# Designing a minibinder for an XRE family transcriptional regulator

The binder covers a partly helical, partly looped surface of an XRE family transcriptional regulator from Gammaproteobacteria, where arginines and lysines lie among small polar and hydrophobic side chains. All structures and binding outcomes here are computational predictions, and none has been measured.

Target sequence: MHPADIKAALEKANSNQLEIARLCKVSDSCVNHIIYGRSTSRRIADVIAAKTGLPLSQLWPGRYEKTPRQAA

Starting binder, 92 residues: MKKKKKLTREEAIEKFKKKKGDPEAGLKENYEMFKFIFGREPTPEEFVEFVMEDQEDVIDAMLNGPDDLNPFELGPPNAKAVTPEEILKFLN

The two are predicted to dock like this:
Amino acid sequence: MHPADIKAALEKANSNQLEIARLCKVSDSCVNHIIYGRSTSRRIADVIAAKTGLPLSQLWPGRYEKTPRQAA
Amino acid sequence: MKKKKKLTREEAIEKFKKKKGDPEAGLKENYEMFKFIFGREPTPEEFVEFVMEDQEDVIDAMLNGPDDLNPFELGPPNAKAVTPEEILKFLN
Repeated sequence: MHPADIKAALEKANSNQLEIARLCKVSDSCVNHIIYGRSTSRRIADVIAAKTGLPLSQLWPGRYEKTPRQAA
Repeated sequence: MKKKKKLTREEAIEKFKKKKGDPEAGLKENYEMFKFIFGREPTPEEFVEFVMEDQEDVIDAMLNGPDDLNPFELGPPNAKAVTPEEILKFLN
């Protein structure tokens, strides 16, 4: 997804980057870096996925698939 | 290739291991975060993977992150590098 669309998905879920920052106890700029893919954080990315209800593969195609999420 | 001083991976790992912190507080925060994200408690194996992935993201940010990102911020407050054995001890 384009970074602008990720931000819009958060707003549609009644959230925003500031809330993600507060939940993860990180700065607003840190969350922005993760949204734009300038650095990776599975922990922060998973919080965004939980809030938006969207999978990581949709939010950031091909970025968080090195360790596939397994049910077993 | 690098135009300014840059850490090797070994230096980044050692720096994170020597960082001042409270490993029990960091592990507790990650445990609560797992429960928030997934709506359940982790198995010990899942929690070890969760914590170790978080530490790898910190190390990668130290090596390749943007200049205005504090890599130690990616983990929970007071986080300090821990071994799988230390993580399992926390769960006991």

The binder's second helix lies against target L23, K25, R43, D46 and V47. Its third helix meets target T40 through R43, and a long loop reaches target V26, S27, C30, H33 and R38. Each mutant is built on and compared with the incumbent, the best design so far. Mutations always refer to the binder.

## 1. D54W+L69D

Binder D54, in the third helix, forms a salt bridge with target R43, while loop residue L69 rests on target C30 and H33. Introduce D54W+L69D and the prediction is a decline in binding. W54 still lies against R43 but cannot pair with its charge, and D69 makes no lasting contact. Either loss could be responsible.

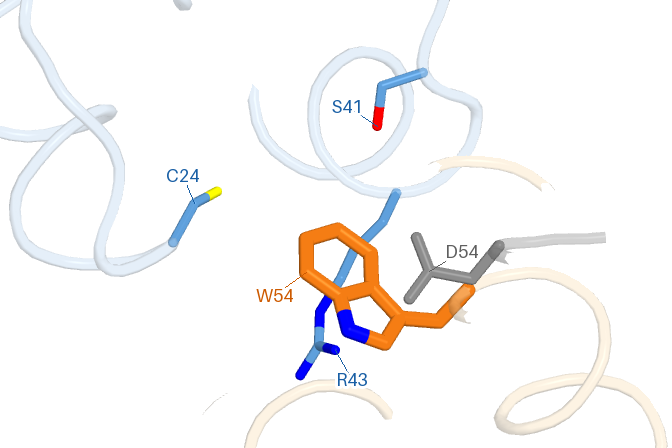
D54W near target C24, S41 and R43, with the old side chain in gray, the new one in orange and target residues in blue. Throughout, dashed lines are the polar contacts of just the one model drawn; the description keeps to bonds found in a majority of the models.

## 2. E73T

In the binder's long loop, E73 contacts target V26, S27 and C30 and hydrogen-bonds to S27. E73T likely leaves complex formation unaffected. The shorter threonine only grazes V26 and C30, which suggests that the glutamate's hydrogen bonds contribute little.

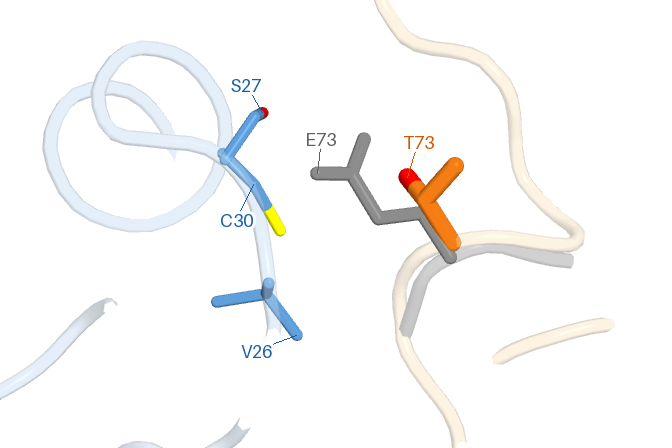
E73T beside target V26, S27 and C30.

## 3. D57T

Binder D57, in the third helix, sits against target T40 and S41, hydrogen-bonding to T40 and the backbone of R42. Predicted binding under D57T is impaired. T57 retains only the contact with S41. The branched threonine probably cannot reach the partners that aspartate holds.

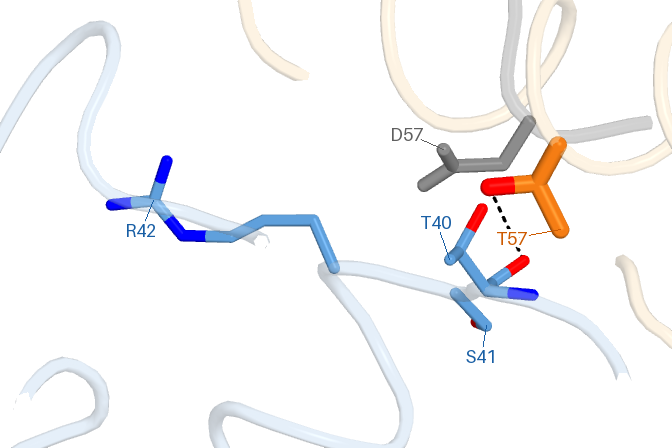
D57T beside target T40, S41 and R42.

## 4. N30D+P76H

Binder N30, in the second helix, and P76, in the long loop, both just brush target R43. With N30D+P76H, the binder is predicted to bind the target as before. H76 settles against R43, but D30 stays marginal despite its complementary charge. Binder E73 loses some of its hold on target V26 and S27, so gains and losses may cancel.

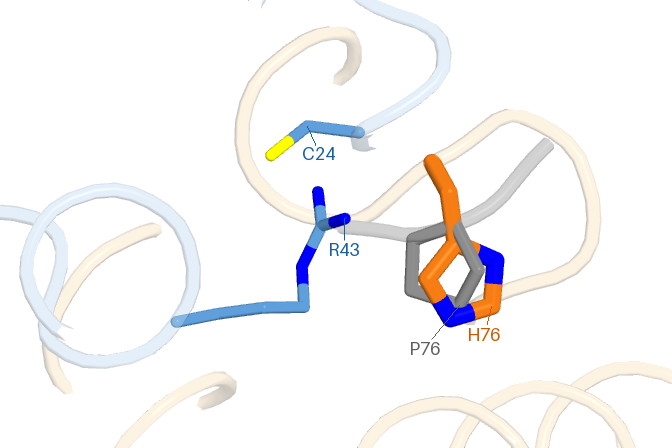
P76H near target C24 and R43.

## 5. E29D

Binder E29, in the second helix, lies against target K25 and forms a salt bridge with it. In the model, E29D seems inconsequential for binding when placed in the incumbent. The shorter aspartate keeps the salt bridge without the packing, so the two acids appear interchangeable here.

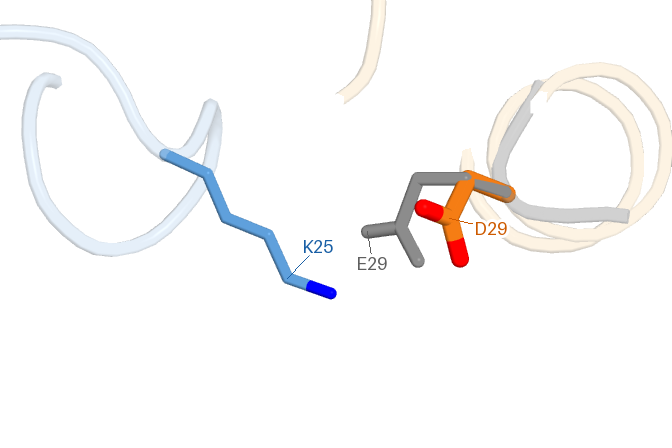
E29D beside target K25.

## 6. E29F

Phenylalanine replaces the same binder glutamate that pairs with target K25. The E29F mutant is expected to bind the target more avidly than the incumbent. F29 lies against both C24 and K25 of the target, and binder F50 now contacts target R43. A lysine has a long nonpolar stem, and covering it and its neighbor with a ring is probably worth more than the salt bridge. E29F is carried forward.

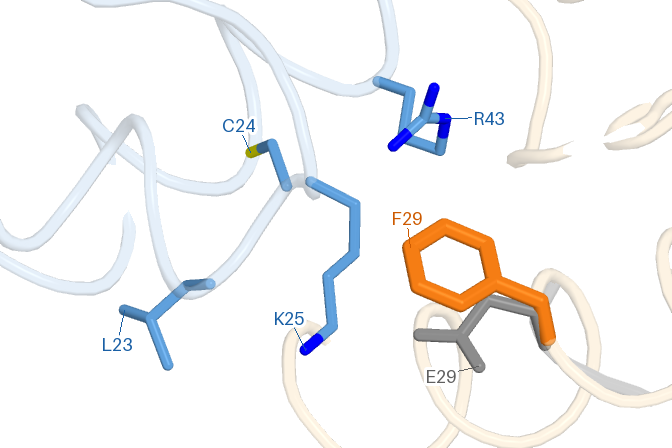
E29F with target L23, C24, K25 and R43.

## 7. M33Q+D57H

Binder M33, in the second helix, rests on target R43, and D57 hydrogen-bonds to target T40 and the R42 backbone. Introduce M33Q+D57H and the model gives an improvement in binding.

Q33 stays against R43 and adds hydrogen bonds to it and to the backbone of target L23. An amide can both donate and accept, which suits these partners. H57 keeps the aspartate's bonding partners, adds the T40 backbone and lies against R42. Both changes plausibly help, though their shares cannot be separated. The pair joins the incumbent.

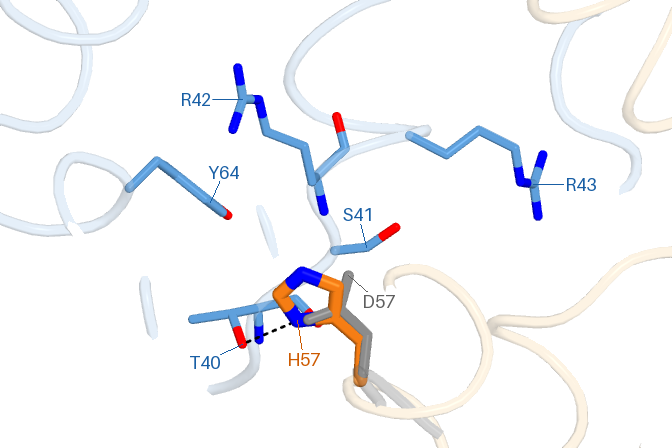
D57H with target T40, S41, R42, R43 and Y64.

## 8. R40I

Binder R40, in the loop after the second helix, only skims Q70 and A71 near the target's C-terminus. R40I likely makes no difference to complex formation. I40 has no persistent target contact, consistent with a peripheral position where neither charge nor hydrophobicity matters much.

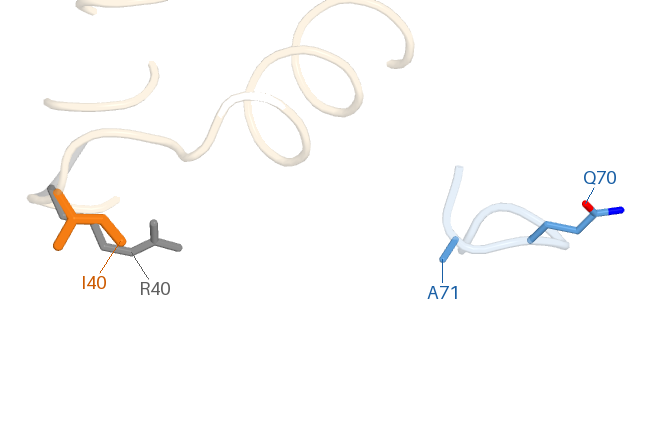
R40I near target Q70 and A71.

## 9. D60Y

Binder D60 sits in the third helix and makes no stable contact with the target. Computed binding under D60Y is improved. Y60 makes no stable contact either, so the contacts do not explain the gain. D60Y is carried forward.

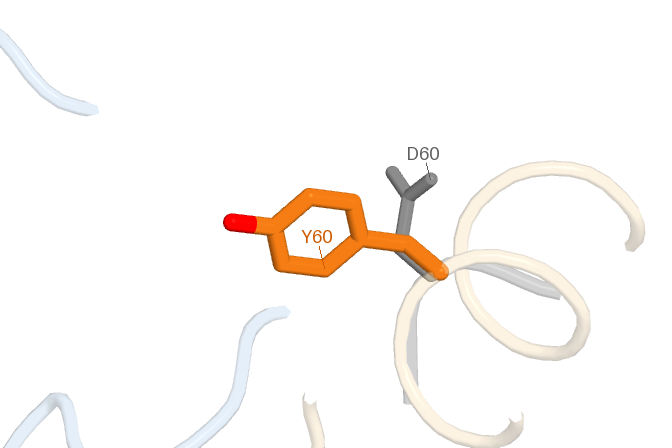
D60Y, with no target residue close enough to be drawn.

## 10. F50W+L74K

Binder F50, in the third helix, lies against target R43, and the backbone of loop residue L74 hydrogen-bonds to that arginine. Carrying F50W+L74K, the binder is predicted to bind the target far less readily.

W50 keeps the R43 contact and also reaches target D46 and R69. K74 meets target V26 and S27 and loses the backbone bond, while binder H57 loses its hydrogen bonds to target T40. The extra bulk, the rearranged loop or both may disturb the fit.

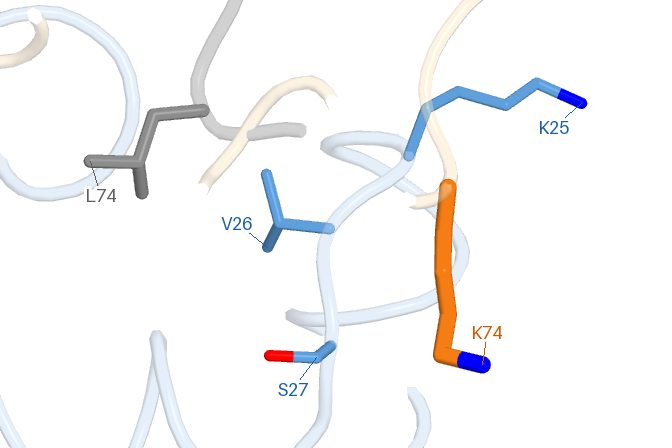
L74K with target K25, V26 and S27, the old binder overlaid on the new pose.

## 11. D54E+L74E

Both binder residues hold target R43, D54 through a salt bridge and L74 through its backbone. Placed in the incumbent, D54E+L74E seems strongly unfavorable to predicted binding.

E54 keeps the salt bridge and adds a hydrogen bond to target S41. E74 engages target V26, S27 and C30 but gives up the backbone bond to R43. Both charged replacements at 74 lose this bond, hinting that leucine helps position the loop, although neither is tested alone.

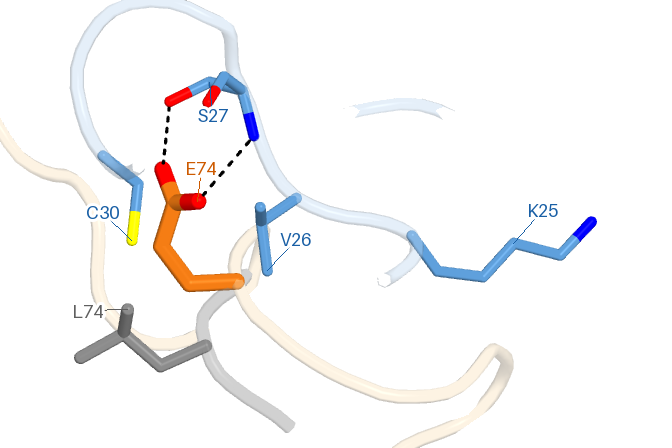
L74E with target K25, V26, S27 and C30, the old binder overlaid on the new pose.

## 12. N30L+H57E

Binder N30 grazes target R43. Binder H57 hydrogen-bonds to target T40 and R42 and also contacts S41 and Y64. The N30L+H57E mutant is expected to bind much less avidly than the incumbent.

L30 gains contact with R43. E57 bonds to the S41 and R42 backbone but loses T40 and Y64. Threonine at 57 also loses T40, which makes that contact a plausible factor, though L30 may share the blame.

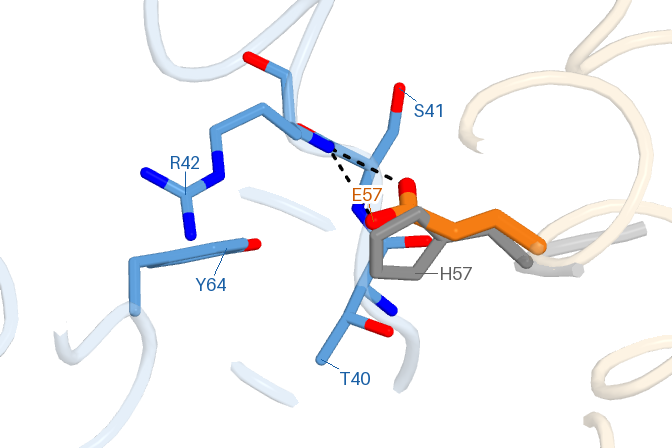
H57E with target T40, S41, R42 and Y64.

## 13. D54Q

This mutation alters only binder D54, the salt-bridge partner of target R43. Introduce D54Q and the prediction is a large decline in binding. Q54 still lies against the arginine, but the ion pair is gone, suggesting that the negative charge matters. Charge does not guarantee a good result, since the D54E+L74E mutant keeps the pair and also fares poorly.

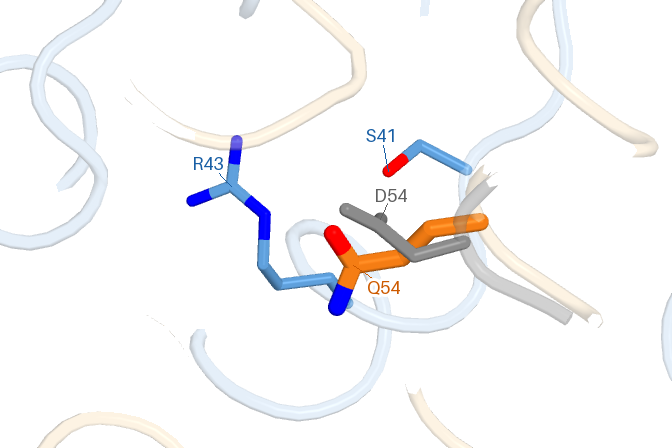
D54Q beside target S41 and R43.

## 14. P66E

Binder P66, in the long loop, nestles against target H33 and R38. P66E likely strongly disfavors complex formation. E66 finds no lasting partner, and binder H57 loses hydrogen bonds to target T40 and R42. Proline probably supplies both a compact contact surface and a backbone restraint that keeps this region seated.

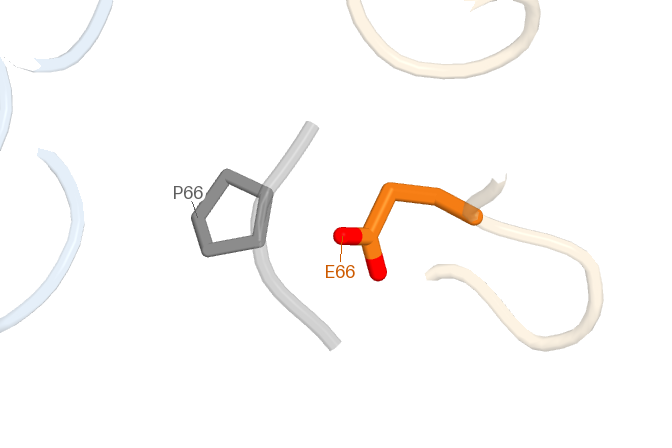
P66E, with the old binder overlaid on the new pose and no target residue close enough to be drawn.

## 15. Q33E

Binder Q33 hydrogen-bonds to target R43 and the backbone of L23. Predicted binding under Q33E is severely impaired. The model cannot place this mutant on the target reliably, so its contacts are unknown. Glutamate has nearly the shape of glutamine but cannot donate a hydrogen bond to a backbone carbonyl, and its charge may suit this site less than methionine or glutamine does.

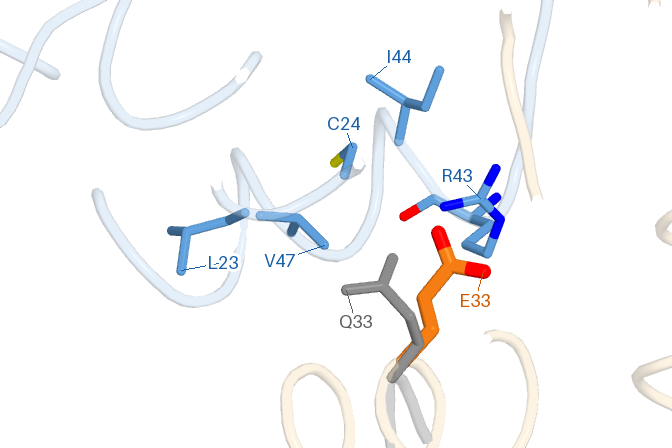
Q33E with target L23, C24, R43, I44 and V47, the mutant overlaid on the earlier design's pose.

## 16. G39Q

Binder G39, in the loop after the second helix, has no regular contact with the target. With G39Q, the binder is predicted to bind about as readily as before. Q39 also stays clear of the target, so there appears to be room for a side chain but little for it to do.

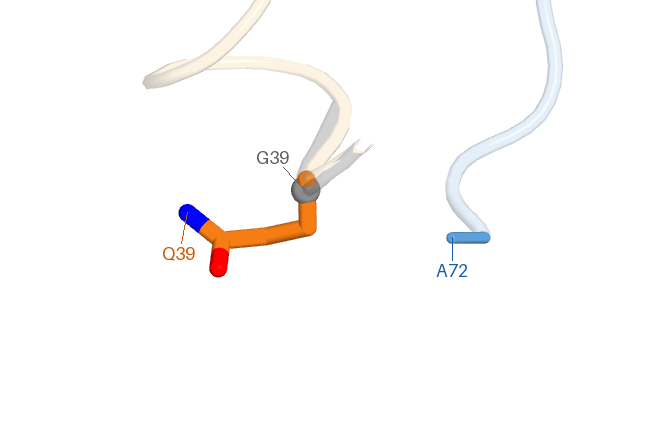
G39Q near target A72.

## 17. F29E

Binder F29 covers target C24 and K25, and this mutation restores the starting glutamate. F29E seems highly unfavorable to modelled binding in the incumbent. The salt bridge with K25 returns, but the C24 contact disappears, as does that between binder F36 and target K51. This supports the inference that the patch prefers a nonpolar ring to an acid.

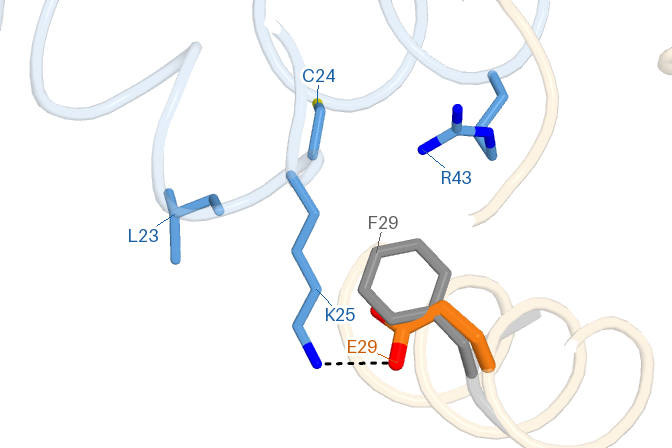
F29E with target L23, C24, K25 and R43.

## 18. F50R

Binder F50 rests its ring against target R43. The F50R mutant is predicted to bind far less avidly than the incumbent. R50 forms a salt bridge with target D46 and no longer touches R43. Binder Q33 also loses its bonds to target L23 and R43. A second positive charge, in place of the ring, probably unsettles the arrangement around R43.

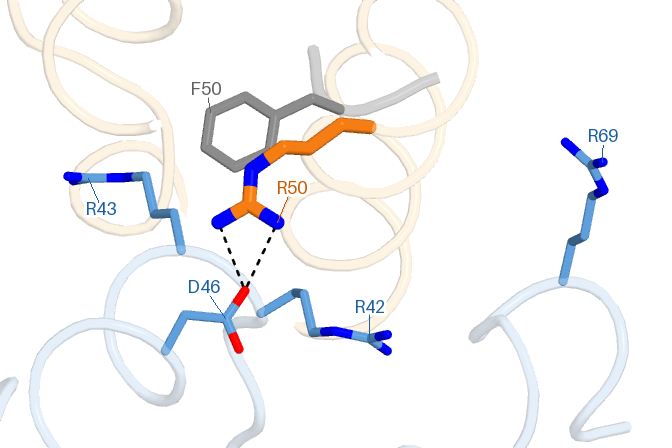
F50R with target R42, R43, D46 and R69.

## The resulting design

The best design is the incumbent from mutant 9, carrying E29F+M33Q+D57H+D60Y. Its predicted binding is far better than that of the starting binder, and its interface is modelled with confidence.

Final sequence: MKKKKKLTREEAIEKFKKKKGDPEAGLKFNYEQFKFIFGREPTPEEFVEFVMEDQEHVIYAMLNGPDDLNPFELGPPNAKAVTPEEILKFLN

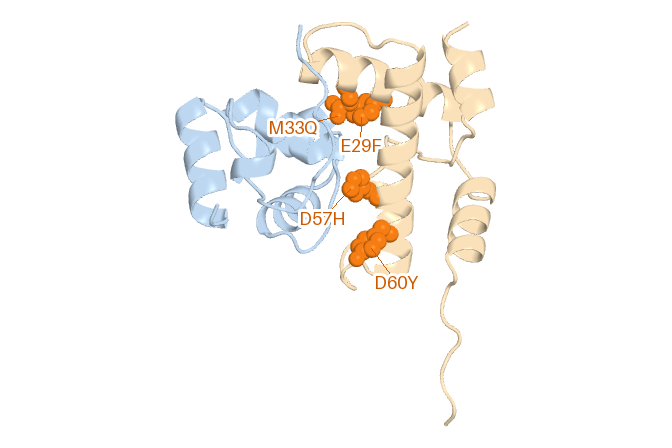
The whole final complex, with the target in pale blue, the binder in pale orange and side chains that differ from the start as orange spheres.

## What this target wants from a binder

The predictions favor surrounding target R43 with complementary groups: an aspartate at binder 54, a phenylalanine at 50, a neutral amide at 33 that also reaches the target L23 backbone, and the loop backbone at 74 and 75.

On either side, they favor an aromatic ring at binder 29 over target C24 and K25, and a residue at 57 that hydrogen-bonds to target T40 and R42, as histidine does. Proline at binder 66 suits target H33 and R38. Binder F36, I37 and L69 supply further nonpolar contact, although their individual contributions are untested. Tyrosine at 60 is favored for reasons that remain unclear, and binder positions 39, 40 and 73 tolerate the substitutions tried.

The predictions argue against an acid at binder 29, glutamate at 33 or 66, arginine at 50, loss of the charge at 54 and threonine at 57. Charged residues at 74 are also suspect, though only from paired mutations. A new salt bridge or hydrogen bond is not favored when it comes at the expense of the existing fit around target R43 and T40.